# A minibinder against a SWIM-type domain-containing protein

The target is a SWIM-type domain-containing protein, and the sequence used here may cover just one of its domains. The binder is a 79-residue miniprotein.

Target sequence: MVKLKVSSQVRRKGYTIFKSNGVKIALETNERIHFNVKGENEEHFVIFDKKRKKFSCDCQFFALHEKPCSHIYAAYLFLKSSKRL

Starting binder: GRVILNKEQMSDIMDRAGEYLSDMEILRIQRENGVKILLEEPPTQEVPKSFLKSLFGLAMKKAKNPEKPKKVLIKYLNQ

Modelled complex:
């Protein structure tokens, strides 16, 4: 099972983004799903690698720590709710 | 300059660049060139040529055979 280990703050923020329809699939390729995800000040771009089952985000938190951010958690919830995981 | 891409072309570009680049590198180049993917049915969008040059320029630096990513770059710059 794909799981994301995230803090309660990241979980809460990601849930809010997802429930407010802040996640959209921008492009699905054979290898990846690209998302546009609403953030606090700007949109962020998220990629899901289908084979490795790993997410990446262009936000500063992910760039510095390479750990799931709220934008990734929102995209995860989107895929889970769509039964794509 | 700019190029006009449809969904199939954008998908091919992303998967070909992804053969050489990490997802983090793709996202960085996307942000640096101001590219937000906006493909809806039946979609095209304009993207700057600098985006393609950045993706495949970096891919050429990493590739064992630079001619492969170079051919992709030329293919989409010449539409």
């Amino acid at each position: 099972m794909v799981k994301l280990k995230v803090s309660s703050q990241v979980r809460r923020k990601g849930y809010t983004i997802f429930k407010s329809n802040g996640v959209k699939i921008a492009l699905e390729t054979n290898e990846r799903i690209h998302f546009n995800v609403k953030g606090e000040n700007e949109e962020h771009f998220v990629i899901f690698d289908k084979k490795r089952k790993k997410f990446s985000c262009d936000c500063q938190f992910f760039a510095l720590h390479e750990k799931p951010c709220s934008h990734i958690y929102a995209a995860y919830l989107f895929l889970k709710s769509s039964k794509r995981l | 300059g700019r190029v006009i891409l449809n969904k199939e072309q954008m998908s091919d570009i992303m998967d070909r660049a992804g053969e050489y680049l990490s997802d983090m590198e793709i996202l960085r180049i996307q942000r640096e060139n101001g590219v937000k993917i906006l493909l809806e049915e039946p979609p095209t969008q304009e993207v700057p040529k600098s985006f393609l040059k950045s993706l495949f320029g970096l891919a050429m630096k990493k590739a064992k055979n630079p001619e492969k990513p170079k051919k992709v770059l030329i293919k989409y710059l010449n539409q």

The site on the target consists mostly of strands, carrying A26, L27, H34, F45 and I47. Around them lie the T29–E31 loop, charged residues such as R32, E43 and D58, and the helical F62 and A63. The binder meets this surface with its first two helices and the following loop.

All structures are models, and the call on whether a mutation strengthens, weakens or maintains binding comes from computation, not measurement. Each candidate is compared with the parent, the best design up to that point. Mutations always refer to the binder.

## The three binder helices

S11A removes the hydroxyl from a helix 1 serine that rests against target T29. The candidate ranks level with the parent and is not kept. Alanine still touches T29, which suggests that this contact does not need a polar group.

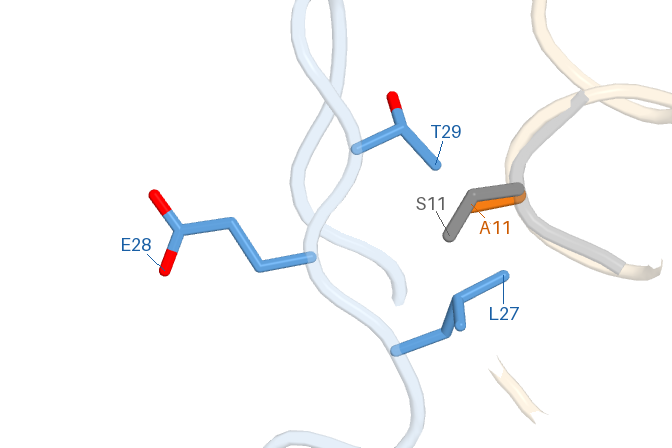
S11A beside target L27, E28 and T29, with the old side chain gray, the new one orange and target residues blue. Only one of the repeated predictions is pictured each time, with dashes for its possible hydrogen bonds; the text follows the consensus of the predictions, so the two can differ.

S11A+K53Y combines that mutation with one in helix 3, where the lysine has no lasting contact with the target. This pair comes out ahead in the prediction and becomes the parent. Since S11A alone is neutral, K53Y probably makes the difference. The tyrosine also stays clear of the target, so the contacts offer no explanation.

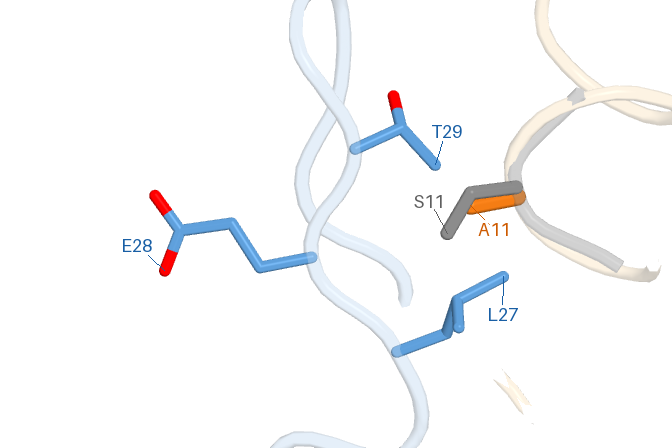
S11A near target L27, E28 and T29.

R31F replaces a helix 2 arginine that forms salt bridges with target E42 and D58 and a hydrogen bond to the E43 backbone. Predicted binding is about unchanged, and the parent stays. Phenylalanine finds no stable partner, while binder E41 gains a salt bridge to target K24. That may compensate, or the arginine's interactions may be worth little more than contact with water.

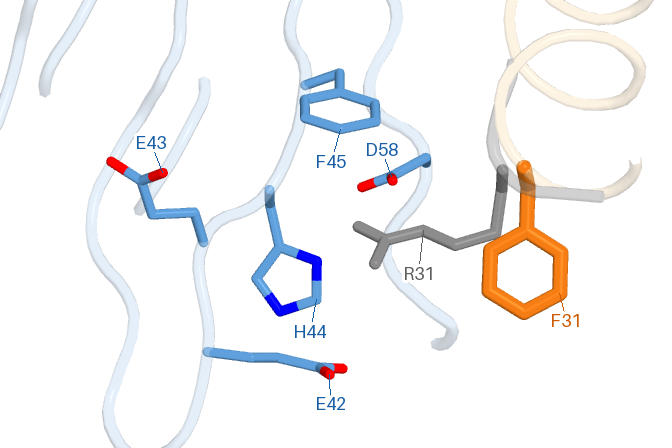
R31F with target E42, E43, H44, F45 and D58.

D15Q+L39I alters helix 1 and the loop. Binder D15 hydrogen-bonds to target T29 and the backbone of N30 and E31, and pairs with the charge of R32; binder L39 lies against target I25 and A26. The score cannot separate this candidate from the parent, so it is set aside. Glutamine gives up the salt bridge but still hydrogen-bonds to N30 and E31, and isoleucine additionally reaches target K24. A neutral polar residue may therefore suffice at position 15.

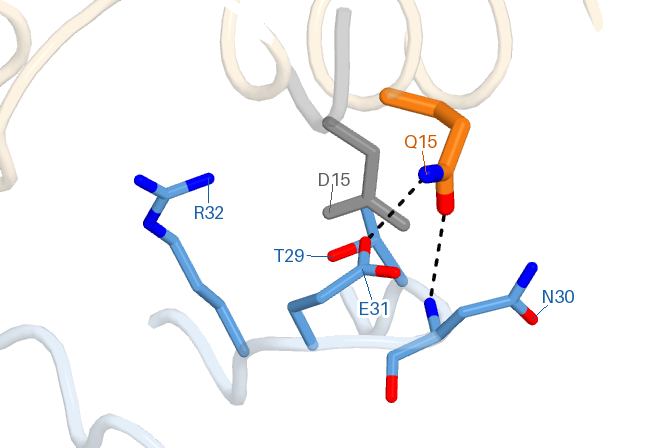
D15Q against target T29, N30, E31 and R32.

M14N puts a short amide in place of the helix 1 methionine that leans on target H34. The candidate is expected to be a much weaker binder and is dropped. Asparagine still touches H34, but binder M10 leaves target L27, and binder D15 loses its bonds to the backbone of target N30 and E31. The long nonpolar methionine probably seats helix 1 in a way that asparagine cannot.

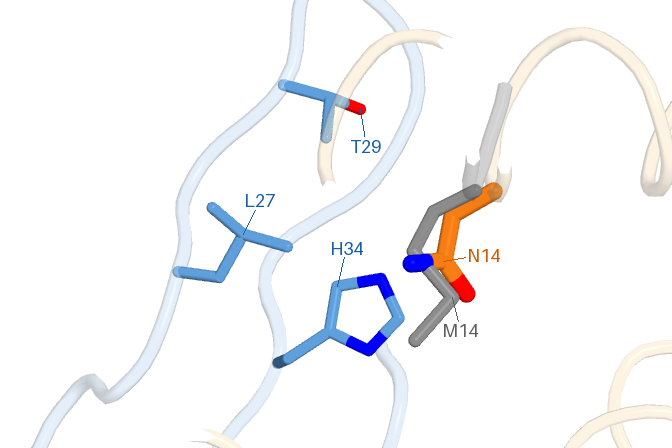
M14N among target L27, T29 and H34.

## The loop and helices along the target strands

V35A+K36T changes adjacent loop residues. Binder V35 only grazes target F45, whereas binder K36 lies against target N36 and F45 and forms a salt bridge with E43. Together they are expected to hurt binding, and the parent is retained. Alanine still grazes F45, threonine keeps only its F45 contact, and binder I37 slips off target H34. The cost could come from either mutation, perhaps through a change in the loop's shape.

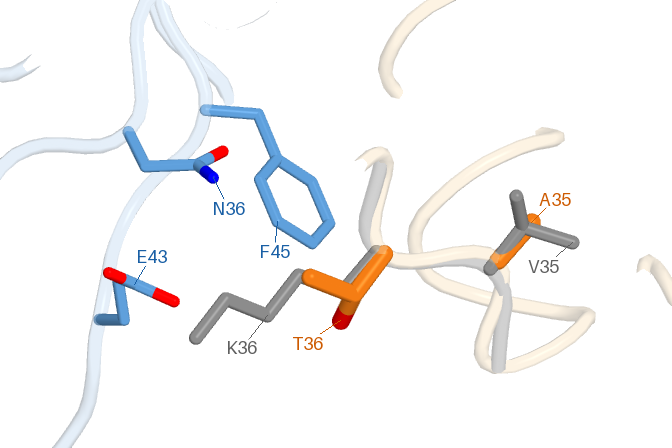
V35A+K36T near target N36, E43 and F45.

D23Y acts on helix 2, where the aspartate forms a salt bridge with target R32, touches I47 and sits near the like charge of D49. It ranks lower and is discarded. Tyrosine contacts all three and hydrogen-bonds to D49, but the salt bridge is gone, and binder A11 and D15 lose target T29. Relieving the repulsion apparently does not make up for losing the charge pair and disturbing helix 1.

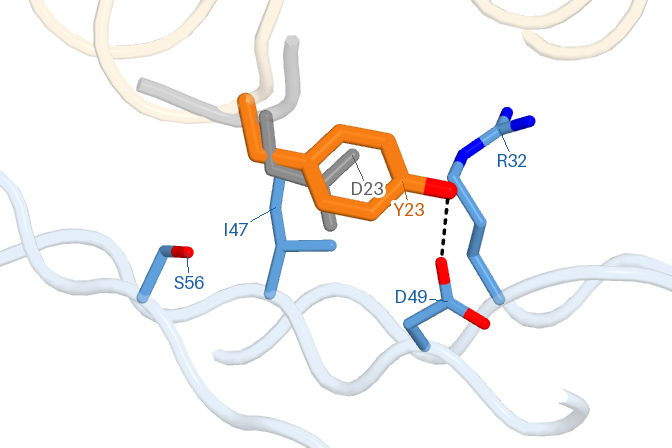
D23Y with target R32, I47, D49 and S56.

D15I+I37A replaces both the aspartate bonded to the target's T29–R32 stretch and a loop isoleucine nestled against target A26, L27 and H34. The result falls far behind in the prediction and is not carried forward. Isoleucine at 15 merely touches T29, having no side-chain group for hydrogen bonding. Alanine at 37 loses all three packing partners and only brushes target N36 and F45. Either loss could be costly, and this candidate does not separate them.

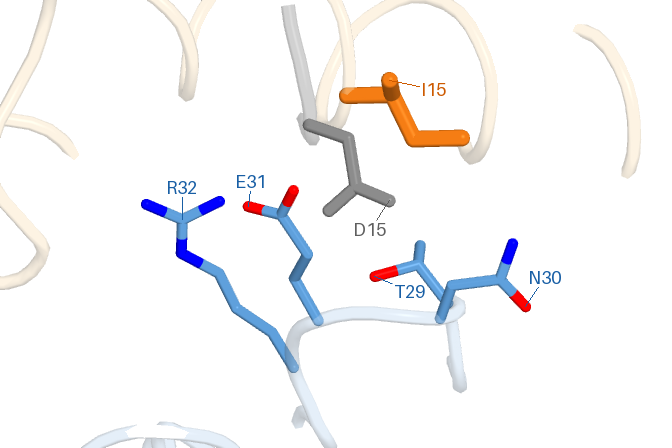
D15I facing target T29, N30, E31 and R32.

L38N makes a loop residue polar where the leucine scarcely reaches target A26. It is superior by the score and becomes the parent, joining S11A and K53Y. Asparagine is just as peripheral, but neighbouring binder L39 now makes a backbone-to-backbone hydrogen bond with A26. The likely benefit is a loop conformation that lines up better with the target strand.

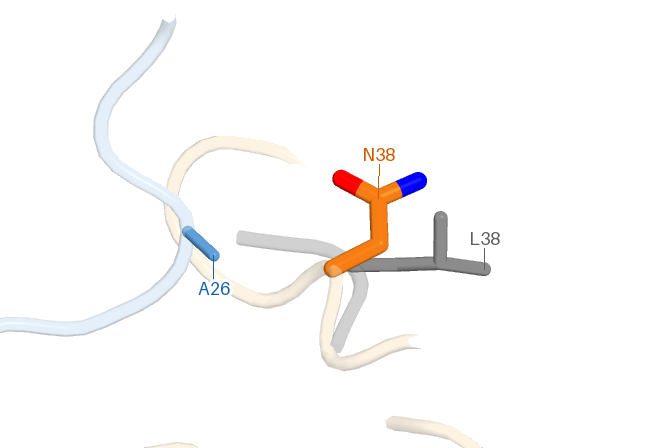
L38N beside target A26.

I37T singles out the isoleucine that contacts target A26, L27 and H34. The candidate ranks much lower, leaving the parent in place. Threonine preserves the A26 contact and a backbone hydrogen bond to target N36, but no longer reaches L27 or H34. Extra packing by binder L39 does not rescue it. Both side chains are beta-branched, so isoleucine's greater nonpolar bulk is probably what counts.

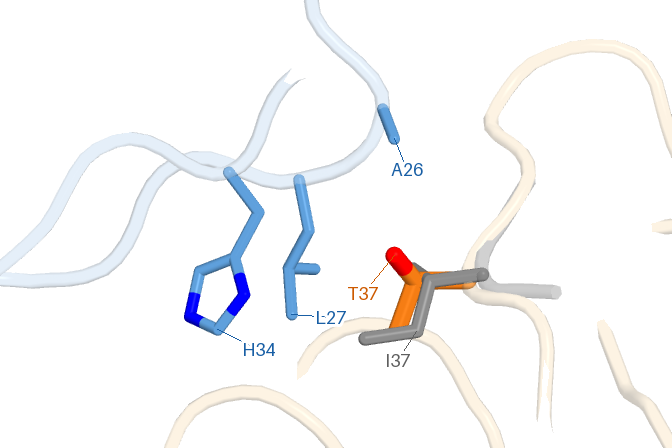
I37T with target A26, L27 and H34.

Q30E+I37Y puts an aromatic ring at the same position and adds a charge in helix 2, where the glutamine rests on target F45. This candidate is greatly inferior by the score and is dropped. Glutamate keeps the F45 contact, and tyrosine touches target A26 and L27 and hydrogen-bonds to H34. Binder K36, however, loses target N36 and E43. The ring may fit poorly and displace the loop, though the new charge could also be responsible.

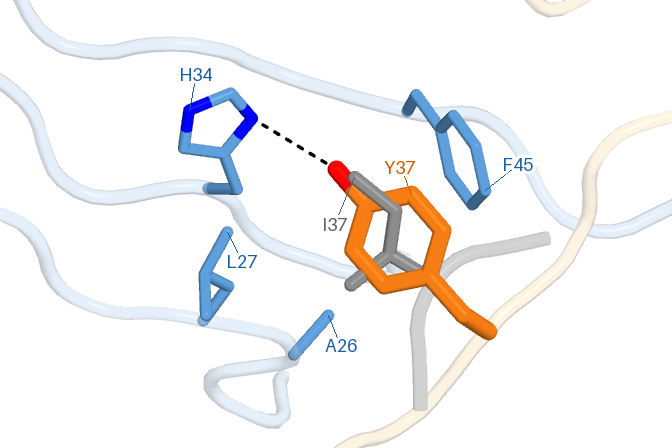
I37Y among target A26, L27, H34 and F45.

## The outer loop and the polar rim

P42L replaces a loop proline that has no persistent target contact. It is expected to help binding and is adopted into the parent. Leucine makes no steady contact either, and binder I37 actually loses touch with target H34, so the contacts do not account for the gain. Removing proline's backbone constraint may let the loop settle more comfortably.

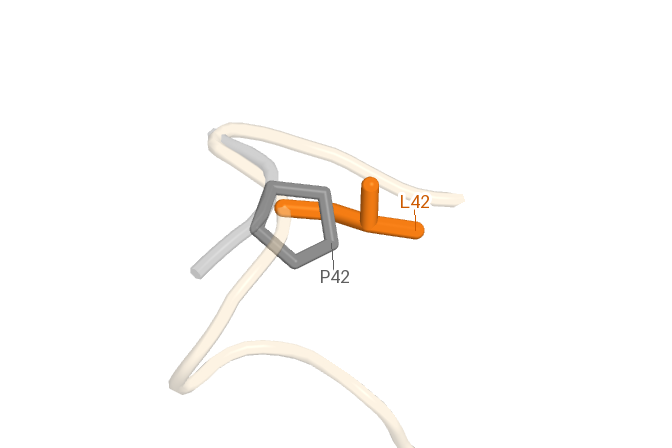
P42L, with no target residue near enough to be drawn.

D15E lengthens, by one carbon, the acid that bonds to the target's T29–E31 loop and R32. The prediction is essentially a tie, so aspartate remains. Glutamate loses the bond to the N30 backbone but keeps those to T29 and the E31 backbone, along with the R32 salt bridge. Taken with the glutamine variant, this suggests that hydrogen bonding to the loop matters more than exact length.

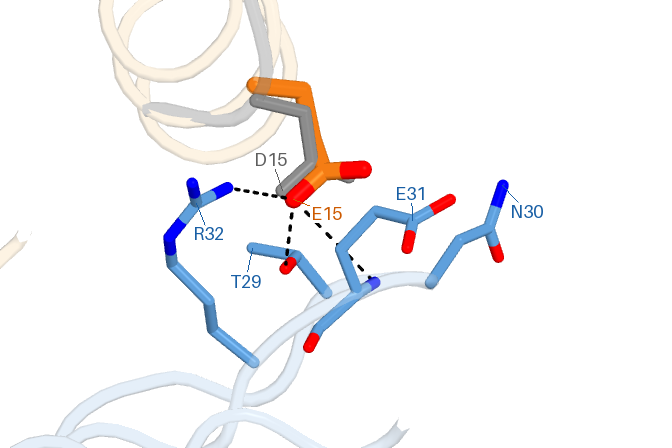
D15E against target T29, N30, E31 and R32.

V35L+K36P returns to the valine skimming target F45 and the lysine that contacts target N36, F45 and E43. The candidate ranks alongside the parent and is not kept. Leucine remains marginal and proline touches only F45, while binder E40 picks up target L27 and the E28 backbone. The E43 salt bridge thus appears dispensable, and its loss alone is unlikely to explain V35A+K36T.

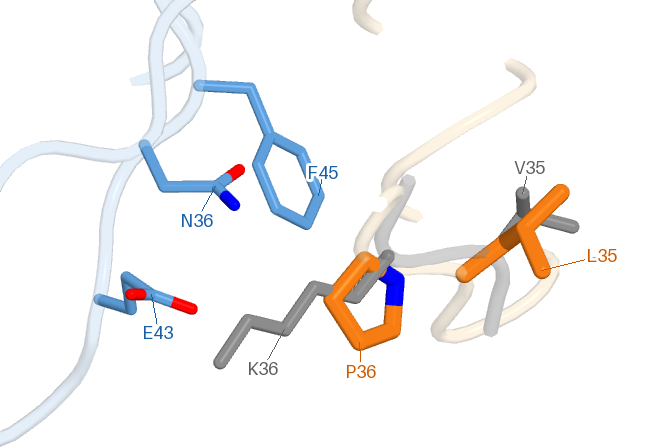
V35L+K36P near target N36, E43 and F45.

## Helix 2 packing and the strand edge

M24I+E40R changes a helix 2 methionine lying on target S56, F62 and A63, and a loop glutamate that touches target I25 and A26 and pairs with the A26 backbone. No clear change in binding is predicted, and the parent stands. Isoleucine contacts F62 and E66, and arginine packs against I25 and bonds to its backbone. Binder L39 and R40 both lack the A26 backbone bond, so the new contacts may be substituting for the old ones.

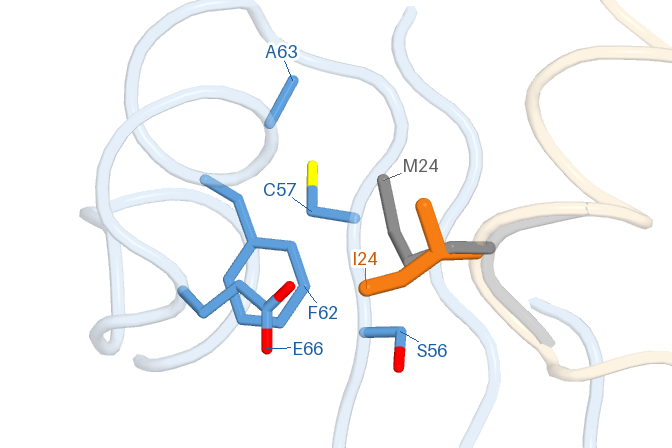
M24I with target S56, C57, F62, A63 and E66.

L39T swaps a loop leucine whose link to the target is a backbone hydrogen bond with A26. It scores about the same and is passed over. Threonine keeps that bond, adds another to the A26 backbone and touches target L27, but binder E40 lets go of A26. The gains and losses plausibly cancel.

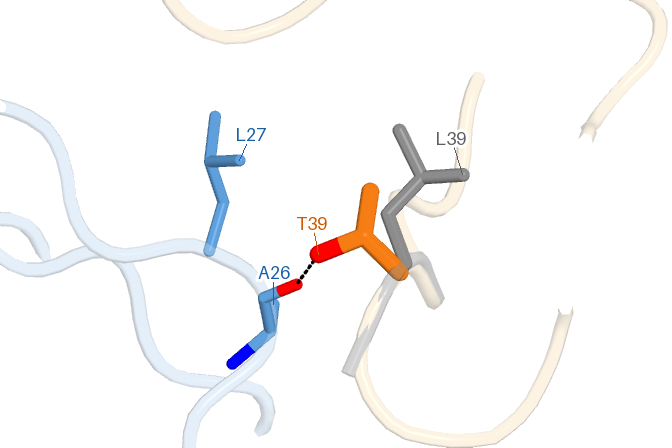
L39T beside target A26 and L27.

L27N puts an amide in helix 2 where the leucine spans target F45, I47, S56, C57 and D58. The candidate comes out even in the prediction, and leucine is retained. Asparagine loses S56 and C57 but keeps the other three and hydrogen-bonds to the F45 backbone. That bond may repay the lost nonpolar packing.

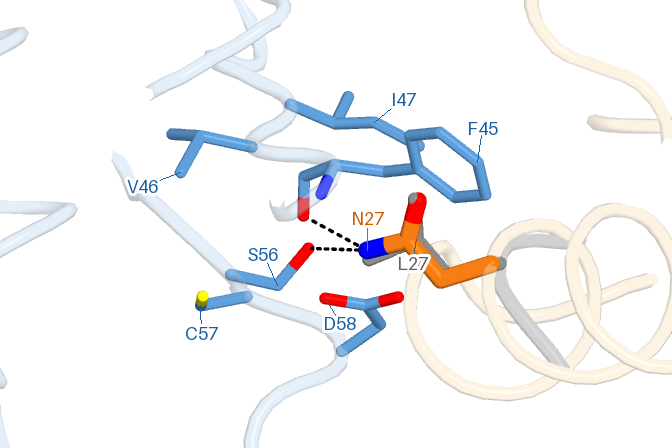
L27N among target F45, V46, I47, S56, C57 and D58.

M24Y brings an aromatic side chain to the methionine's spot on target S56, F62 and A63. It is expected to bind about as well as the parent and is not adopted. Tyrosine keeps F62 and A63 but not S56. Methionine, isoleucine and tyrosine all reach F62, which suggests that this patch accepts several hydrophobic shapes.

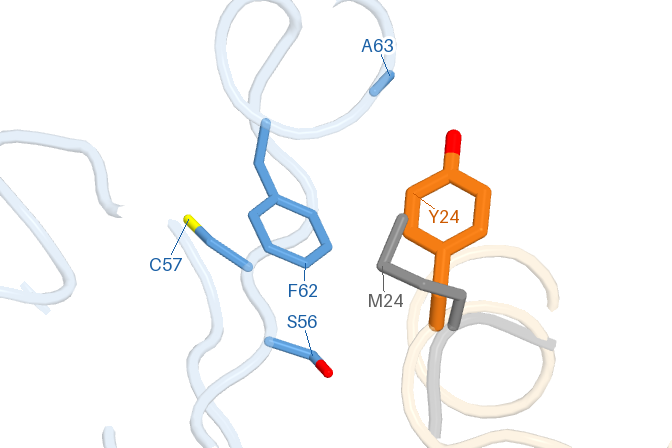
M24Y with target S56, C57, F62 and A63.

## What the target favors

The best design carries S11A+K53Y+L38N+P42L. It ranks far above the starting binder, and its interface is predicted with confidence.

Final binder: GRVILNKEQMADIMDRAGEYLSDMEILRIQRENGVKINLEELPTQEVPKSFLYSLFGLAMKKAKNPEKPKKVLIKYLNQ

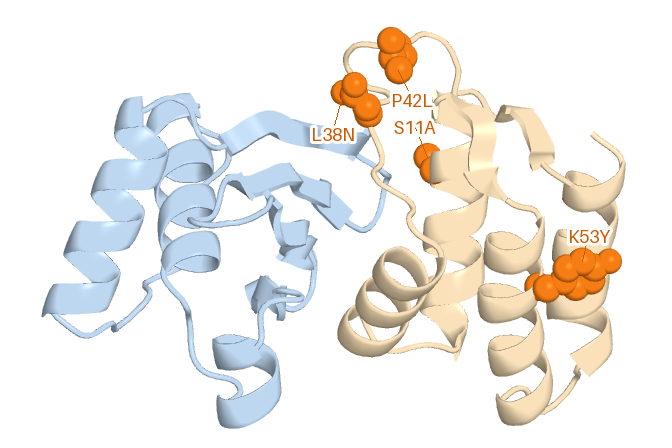
The whole final complex, with the target pale blue, the binder pale orange and side chains that differ from the start as orange spheres.

The predictions favor sizeable nonpolar side chains at binder positions 14 and 37: methionine against target H34, and isoleucine against target A26 and L27. Asparagine at 14 and threonine at 37 are each expected to weaken binding greatly, and the pairs containing alanine or tyrosine at 37 also rank far lower.

Around target R32, the models favor aspartate over tyrosine at binder position 23. Binder position 15 appears to need a hydrogen-bonding side chain for the target's T29–E31 loop, whether aspartate, glutamate or probably glutamine.

The rest of the interface looks more permissive. Binder position 24 accepts varied hydrophobic residues on target F62, and position 27 takes leucine or asparagine over target F45 and I47. The salt bridges from binder R31 and K36 seem replaceable, though V35A+K36T is best avoided.

Finally, the predictions favor asparagine at binder position 38, leucine at 42 and probably tyrosine at 53. These residues make little or no target contact and may act through the binder's own shape, such as how its loop meets the strand at target A26.